Substitutions in a minibinder against 50S ribosomal protein L7/L12

The target was 50S ribosomal protein L7/L12 from Oxalobacteraceae, possibly a single domain of it.

Target sequence: MNIQSTPEMDIFIKDAYVRKLTIVETIKLVRERFQISLAQAKDVVSNHPSWQLVVEASAPLKSEIERALSTELGKEQL

Starting binder sequence: KSKKVVKLFESIAKKLAKSKSKGRSSSLFKFLKEQIHQVDDEQAKEKLIEDIKFFEELPEEEFDEDIFIDFMTYMLISFFELLS

Here is the predicted structure of the unmutated complex.
């Protein structure tokens, strides 16, 4: 279930970026602090303007993992 | 170094494909812990180990393939920066 970020969440997420935490650490902290699911925490952090460059930099690697997974699942189907 | 990270991704994808029915695999987490031993920075190594333990302990209802792929991507970006 998708949620909208609140002003409090936005400040917390920006502070984590300023403190130089990793995006994984930030997602874990948001999940704990605001008592939301991991998927919801990932959504609000990865859509946060402060983290945009990190998310954009990860896209090629994510595509490589997805492609490799699709290839391996295709081999199992054969 | 980039090629080493790509090879790691390929190995992870193969293990994930073999473990699809559970969504998590102890052999996958064991493999990840073994790869982390190649990191020279002890503080960075400890952070990566903590992230792996987080996923090992994650409730089954919160774990899915998309979440795992996203987190693996983010962890490996951090891992790559530490190796470069």
């Amino acid at each position: 279930m998708n949620i909208q970020s609140t002003p409090e969440m936005d400040i917390f997420i920006k502070d984590a970026y300023v403190r130089k935490l990793t995006i994984v650490e930030t997602i874990k902290l948001v999940r704990e602090r605001f008592q939301i699911s991991l998927a919801q925490a990932k959504d609000v952090v990865s859509n946060h303007p402060s983290w945009q460059l990190v998310v954009e930099a990860s896209a090629p690697l994510k595509s490589e993992i997805e492609r490799a997974l699709s290839t391996e699942l295709g081999k199992e189907q054969l | 170094k980039s090629k080493k990270v790509v090879k790691l991704f390929e190995s992870i994808a193969k293990k994930l494909a073999k473990s699809k029915s559970k969504g998590r695999s102890s052999s996958l987490f064991k493999f990840l812990k073994e790869q982390i031993h190649q990191v020279d920075d002890e503080q960075a190594k400890e952070k990566l180990i903590e992230d792996i333990k987080f996923f090992e302990e994650l409730p089954e209802e919160e774990f899915d393939e998309d979440i795992f792929i996203d987190f693996m991507t983010y962890m490996l970006i951090s891992f790559f920066e530490l190796l470069s």

All structures and outcomes were computed predictions, with nothing measured in the laboratory.

With p.Glu62Lys + p.Phe71Tyr installed, the binder was predicted to be inferior to the starting design, which remained the reference. The mutant could not be placed reliably on the target. Binder Glu62, in a loop, had formed a salt bridge with target Arg31, and Phe71, in helix 4, had rested on target Val24, Ile27 and Leu38. Charge repulsion at the first site or a hydroxyl in the nonpolar second site could have been responsible.

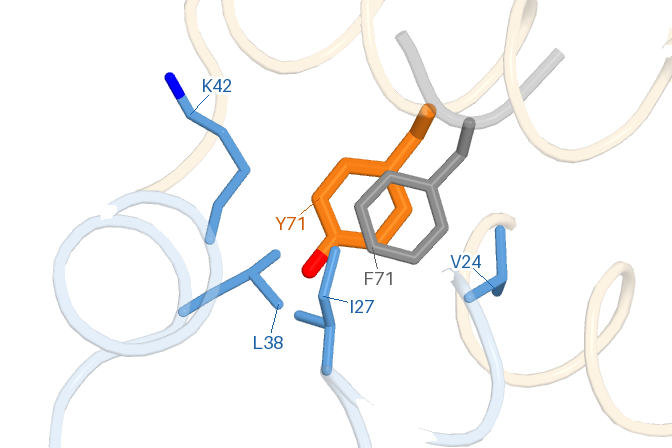
Close-up of p.Phe71Tyr with target Val24, Ile27, Leu38 and Lys42, showing the old side chain in gray, the new one in orange and target residues in blue. Dashes in these pictures mark polar contacts in a single prediction; the text goes by what most predictions agree on, which may be fewer bonds.

The predicted binding verdict for p.Phe54Ile + p.Thr73Ala was an improvement, and this mutant became the reference. In helix 3, Phe54 had lain against target Lys28, Arg31 and Leu38, whereas Ile54 met Val24, Glu25 and Lys28. In helix 4, Ala73 kept target Leu61 and Lys62 but lost Ser58. Binder Asp51 exchanged its salt bridge with target Lys28 for a hydrogen bond to Thr22. The two smaller side chains may have let the helices settle more closely.

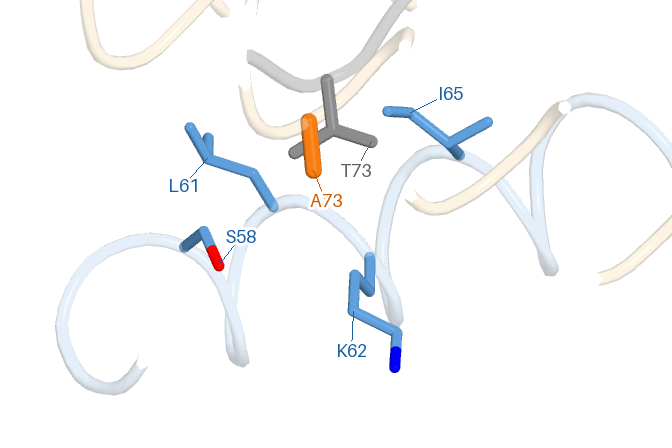
Close-up of p.Thr73Ala with target Ser58, Leu61, Lys62 and Ile65.

Modelling of p.Phe71Leu indicated essentially unaltered binding, so the reference was kept. Leucine retained target Leu38 but no longer reached Val24 or Ile27, while binder Tyr74 gained target Val55. An aromatic ring thus appeared dispensable at position 71.

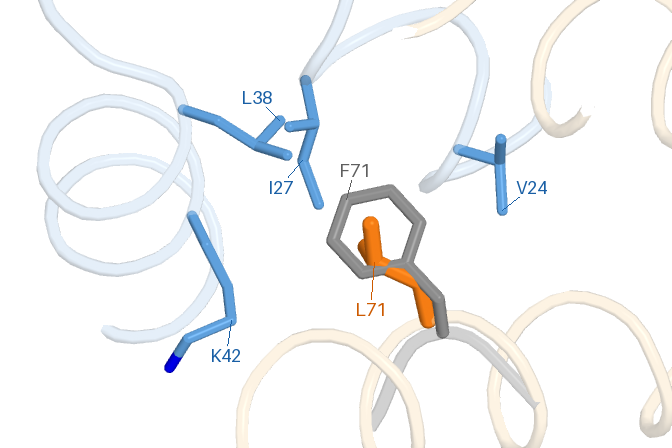
Close-up of p.Phe71Leu with target Val24, Ile27, Leu38 and Lys42.

Overall, p.Leu16Val + p.Ala73Pro was a neutral change in the predictions and was not adopted. Shortening residue 16 in helix 1 removed its contact with target Leu69, while the compact Pro73 added target Ile65 to Leu61 and Lys62. The loss and gain may have offset each other.

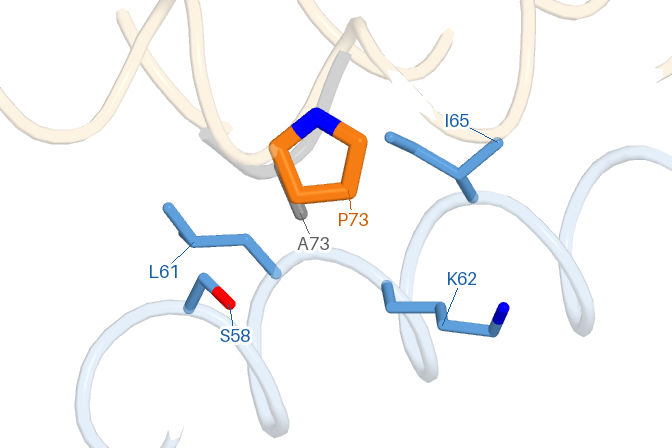
Close-up of p.Ala73Pro with target Ser58, Leu61, Lys62 and Ile65.

Carrying p.Glu62Gln + p.Tyr74Trp, the binder was expected to be about equivalent to the reference, which stayed. Gln62 still touched target Leu38 but lost the hydrogen bond to its backbone and the salt bridge with Arg31. In helix 4, Trp74 kept tyrosine's contacts with target Ile23 and Ile27, added Lys42 and Ser46, and hydrogen-bonded to Ser58. The larger ring possibly compensated for the missing charge.

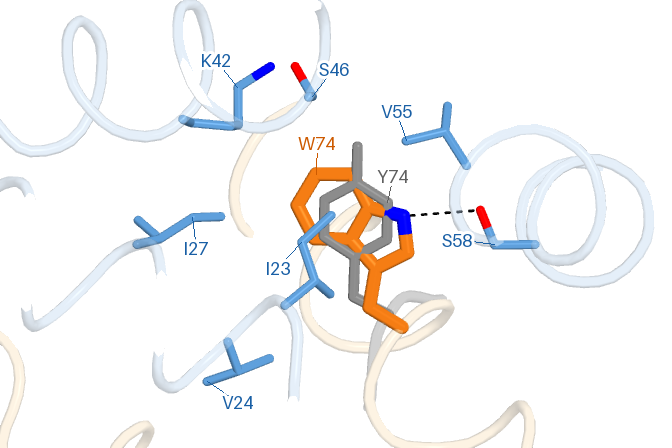
Close-up of p.Tyr74Trp with target Ile23, Ile27, Lys42, Ser46 and Ser58.

For p.Ile54Gln + p.Glu62Leu + p.Leu76Val, the computed verdict was much worse binding, and the mutant was discarded. No dependable complex emerged. Glutamine put a polar group where Ile54 had met target Val24, and leucine could not make Glu62's salt bridge or hydrogen bond. Leu76, in helix 4, had only grazed target Leu61 and Ile65. The three effects could not be separated.

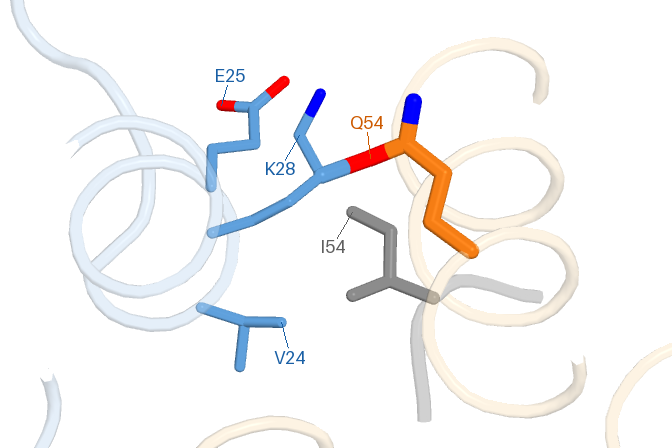
Close-up of p.Ile54Gln with target Val24, Glu25 and Lys28.

Predictions for p.Val5Ile + p.Ala73Leu showed impaired binding, leaving the reference in place. Residue 5, in helix 1, hardly reached target Leu61 in either form. Leu73 added target Ser58, but binder Ala13 lost target Ala68 and binder Asp51 lost target Thr22. Extra bulk at position 73 may have pushed the binder out of its preferred seating.

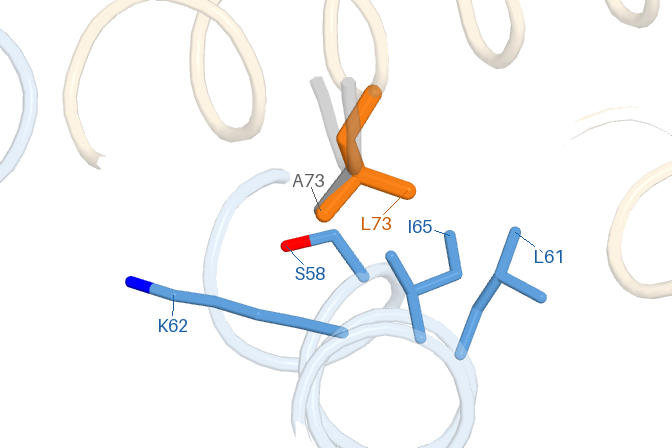
Close-up of p.Ala73Leu with target Ser58, Leu61, Lys62 and Ile65.

On balance, p.Met72Phe + p.Tyr74Asn was a predicted setback and was dropped. Phe72, in helix 4, sat more fully on target Ile65 than methionine had. Asn74 kept target Ile23 and hydrogen-bonded to Ser58, but lost Ile27. That bond was perhaps a poor replacement for an aromatic ring's nonpolar surface, although Phe72 could also have contributed.

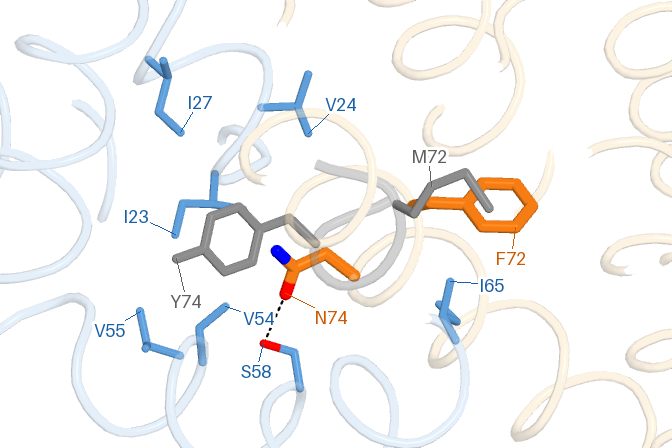
Close-up of p.Met72Phe + p.Tyr74Asn with target Ile23, Ile27, Ser58 and Ile65.

With p.Ser21Lys in place, the binder was predicted to be superior and became the reference. Neither residue at this loop position contacted the target consistently, and binder Ala13 lost its packing against target Ala68. The contacts did not explain the gain.

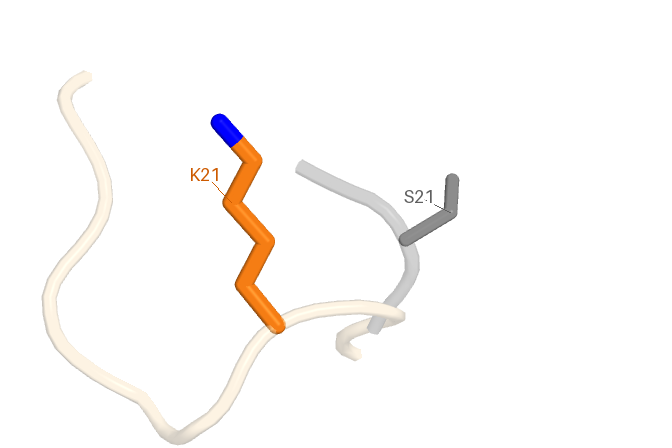
Close-up of p.Ser21Lys, with the old binder laid onto the new pose and no target residue near enough to draw.

The modelled verdict for p.Ala13Tyr + p.Asp51Asn was greatly improved binding, and both substitutions were carried forward. In helix 1, Ala13 had only brushed target Ala68, whereas Tyr13 lay against Glu64 and Ile65. In helix 3, Asp51 had held a negative charge close to target Glu25, whereas neutral Asn51 hydrogen-bonded to that residue as well as Thr22. Added packing and relief of repulsion were both plausible causes.

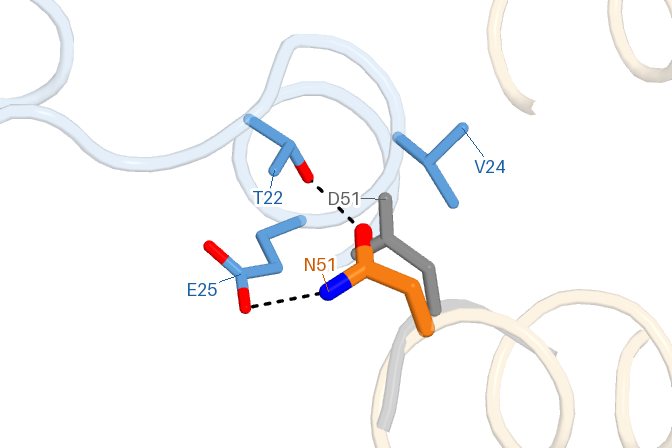
Close-up of p.Asp51Asn with target Thr22, Val24 and Glu25.

Modelling of p.Asn51Arg + p.Asp70Thr + p.Met72Lys indicated severely impaired binding, and the reference stood. The mutant's position on the target was uncertain. Threonine removed the charge with which Asp70, in helix 4, had bridged target Lys42 and Lys62. Lysine placed a charge where Met72 had touched target Ile65, and a much longer arginine replaced the hydrogen-bonding Asn51. Any of these could have disrupted the interface.

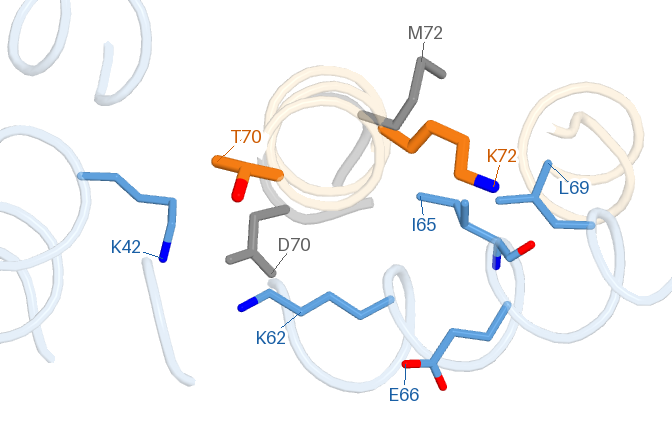
Close-up of p.Asp70Thr + p.Met72Lys, laid onto the earlier design's pose, with target Lys42, Lys62, Ile65, Glu66 and Leu69.

Taken together, p.Tyr13Phe + p.Lys47Asn + p.Tyr74Phe was a large predicted setback and was not retained. Both phenylalanines preserved the tyrosines' packing, and Phe74 added target Val55. In helix 3, Asn47 lost lysine's salt bridge with target Glu25, and binder Asn51 also lost hold of that residue. These losses or the missing hydroxyls may have mattered, but no single cause was isolated.

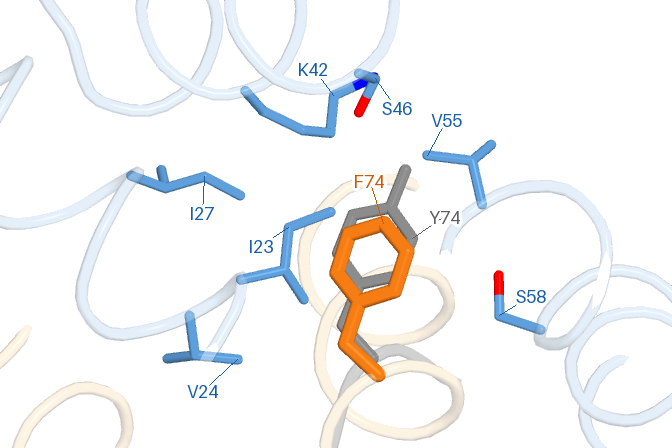
Close-up of p.Tyr74Phe with target Ile23, Ile27, Val55 and Ser58.

With p.Arg24Asp introduced, the binder was expected to be inferior, so arginine was kept. This loop position had no stable contact with the target before or after. The charge reversal may have acted indirectly, as the contacts offered no explanation.

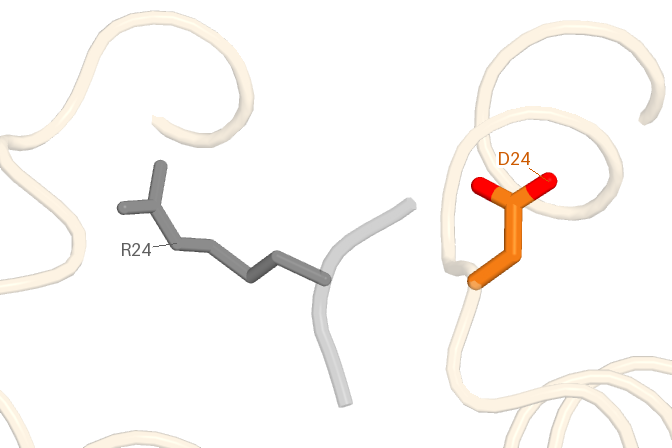
Close-up of p.Arg24Asp, with the old binder laid onto the new pose and no target residue near enough to draw.

For p.Ala73Lys, the predicted verdict was worse binding, and alanine stayed. Lysine touched target Ser58 instead of Leu61 and Lys62, and binder Asp70 lost its salt bridge with target Lys62. Together with the leucine mutant, this suggested limited room at position 73, with a nearby like charge as a possible further penalty.

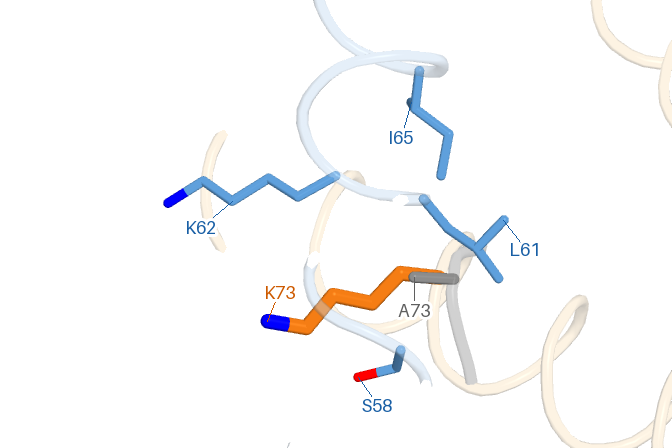
Close-up of p.Ala73Lys with target Ser58, Leu61, Lys62 and Ile65.

Predictions for p.Glu46Lys + p.Lys47Pro + p.Phe71Leu showed improved binding, making this mutant the reference. Residue 46, in helix 3, had no lasting target contact in either form, and both Pro47 and Asn51 lacked the earlier links to target Glu25. Leu71 traded target Val24 and Ile27 for Lys42 while keeping Leu38. Binder Glu57 gained a salt bridge with target Lys28, and binder Tyr74 a hydrogen bond to target Ser46. Since p.Phe71Leu alone had been neutral in an earlier background, the benefit may have required the helix 3 substitutions.

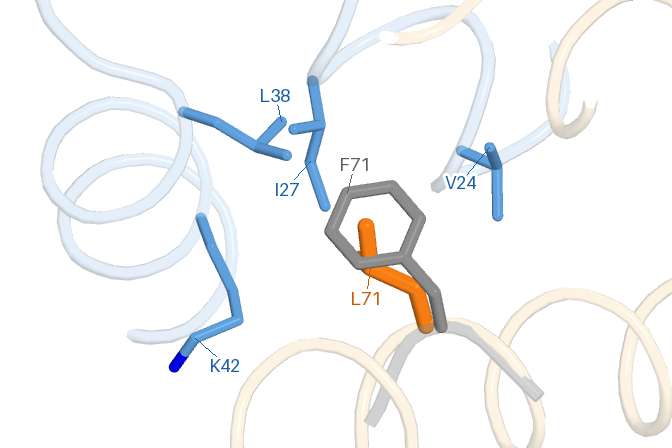
Close-up of p.Phe71Leu with target Val24, Ile27, Leu38 and Lys42.

In sum, p.Pro47Lys + p.Ile69Val was a major computed setback, and the reference was unchanged. Lys47 restored the salt bridge with target Glu25. In helix 4, Val69 kept target Lys62, Ile65 and Glu66 but fell short of Leu69, and binder Tyr74 lost its bond to target Ser46. Reduced packing, removal of the proline or both evidently outweighed the recovered salt bridge.

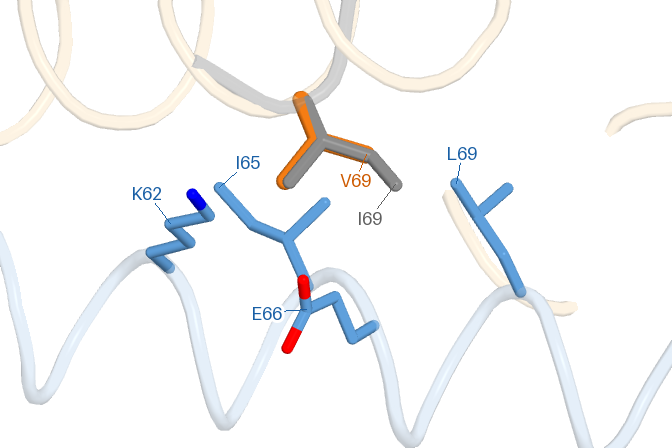
Close-up of p.Ile69Val with target Lys62, Ile65, Glu66 and Leu69.

With p.Met72Thr installed, the binder was predicted to be far inferior, and methionine was retained. Threonine lay against target Ile65, which methionine had only skimmed, but binder Leu16, Ala17 and Leu58 lost target Leu69, Ala68 and Lys28, respectively. Met72 may have supported the binder's own helix packing in a way that the other side chains tried there could not.

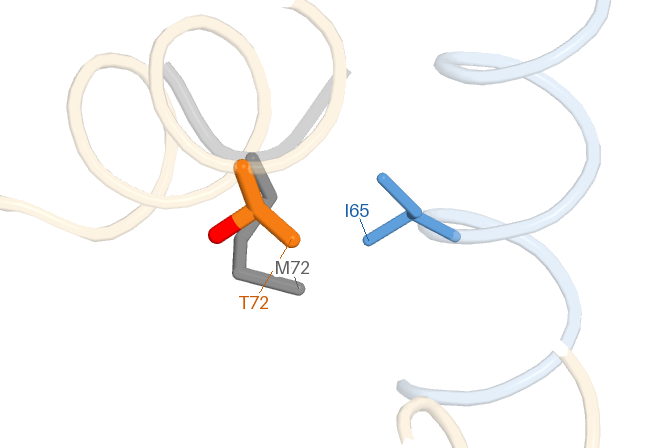
Close-up of p.Met72Thr with target Ile65.

The modelled verdict for p.Ala17Val + p.Ile77Asn was much worse binding, and neither substitution was kept. In helix 1, Val17 retained target Ala68 and exchanged Thr71 for Leu69 and Glu72, while binder Leu16 and Phe68 both lost target Leu69. In helix 4, Asn77 kept isoleucine's neighbours, target Ala57, Ser58 and Leu61. Crowding by valine or a polar amide on this largely nonpolar patch could have explained the decline.

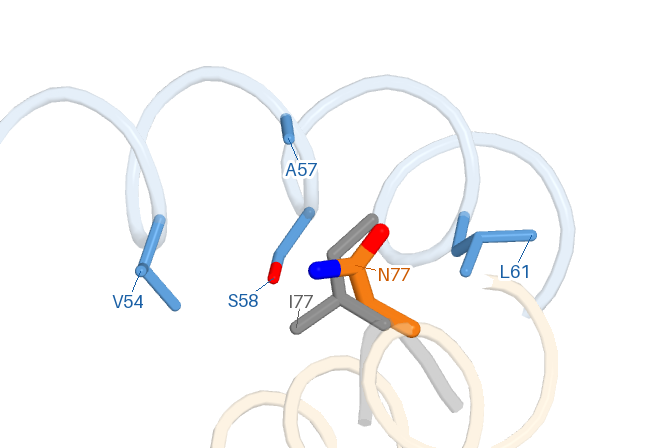
Close-up of p.Ile77Asn with target Val54, Ala57, Ser58 and Leu61.

The best design overall carried p.Ala13Tyr + p.Ser21Lys + p.Glu46Lys + p.Lys47Pro + p.Asp51Asn + p.Phe54Ile + p.Phe71Leu + p.Thr73Ala. It was predicted to bind far better than the starting design, with a confidently modelled interface.

Final binder sequence: KSKKVVKLFESIYKKLAKSKKKGRSSSLFKFLKEQIHQVDDEQAKKPLIENIKIFEELPEEEFDEDIFIDLMAYMLISFFELLS

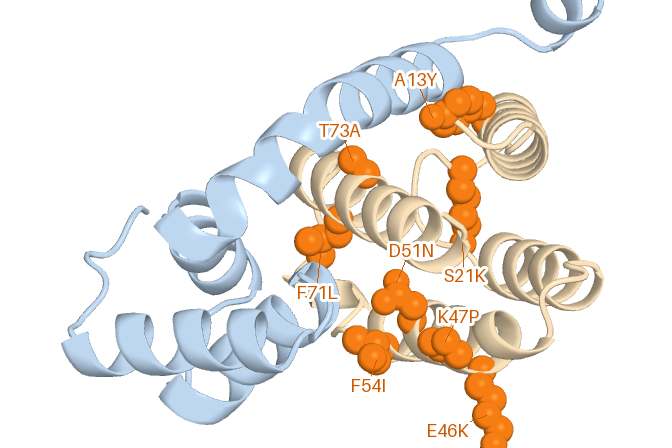
The final complex, with the target in pale blue, the binder in pale orange and side chains that differed from the start as orange spheres.

The predictions favored a binder that covered two largely nonpolar target surfaces. Binder Tyr13, Leu16, Ile69, Ala73 and Ile77 lined the target helix bearing Leu61, Ile65 and Leu69, while binder Ile54, Leu71 and Tyr74 covered target Ile23, Val24, Ile27 and Leu38. Position 73 suited a compact side chain, 71 leucine or phenylalanine, and 74 a large ring able to hydrogen-bond. Acidic binder residues at 57, 62 and 70 matched target Lys28, Arg31 and the Lys42/Lys62 pair, respectively, and neutral Asn51 suited the site beside target Thr22 and Glu25. Binder Lys21, Arg24 and Met72 were preferred despite little or no direct contact.

Single substitutions argued against lysine at binder position 73, threonine at 72 and aspartate at 24. Less certainly, because they came from combined substitutions, the predictions also disfavored polar residues at 54 and 77, a shorter side chain at 69, lysine or leucine at 62, and loss of the charge at 70.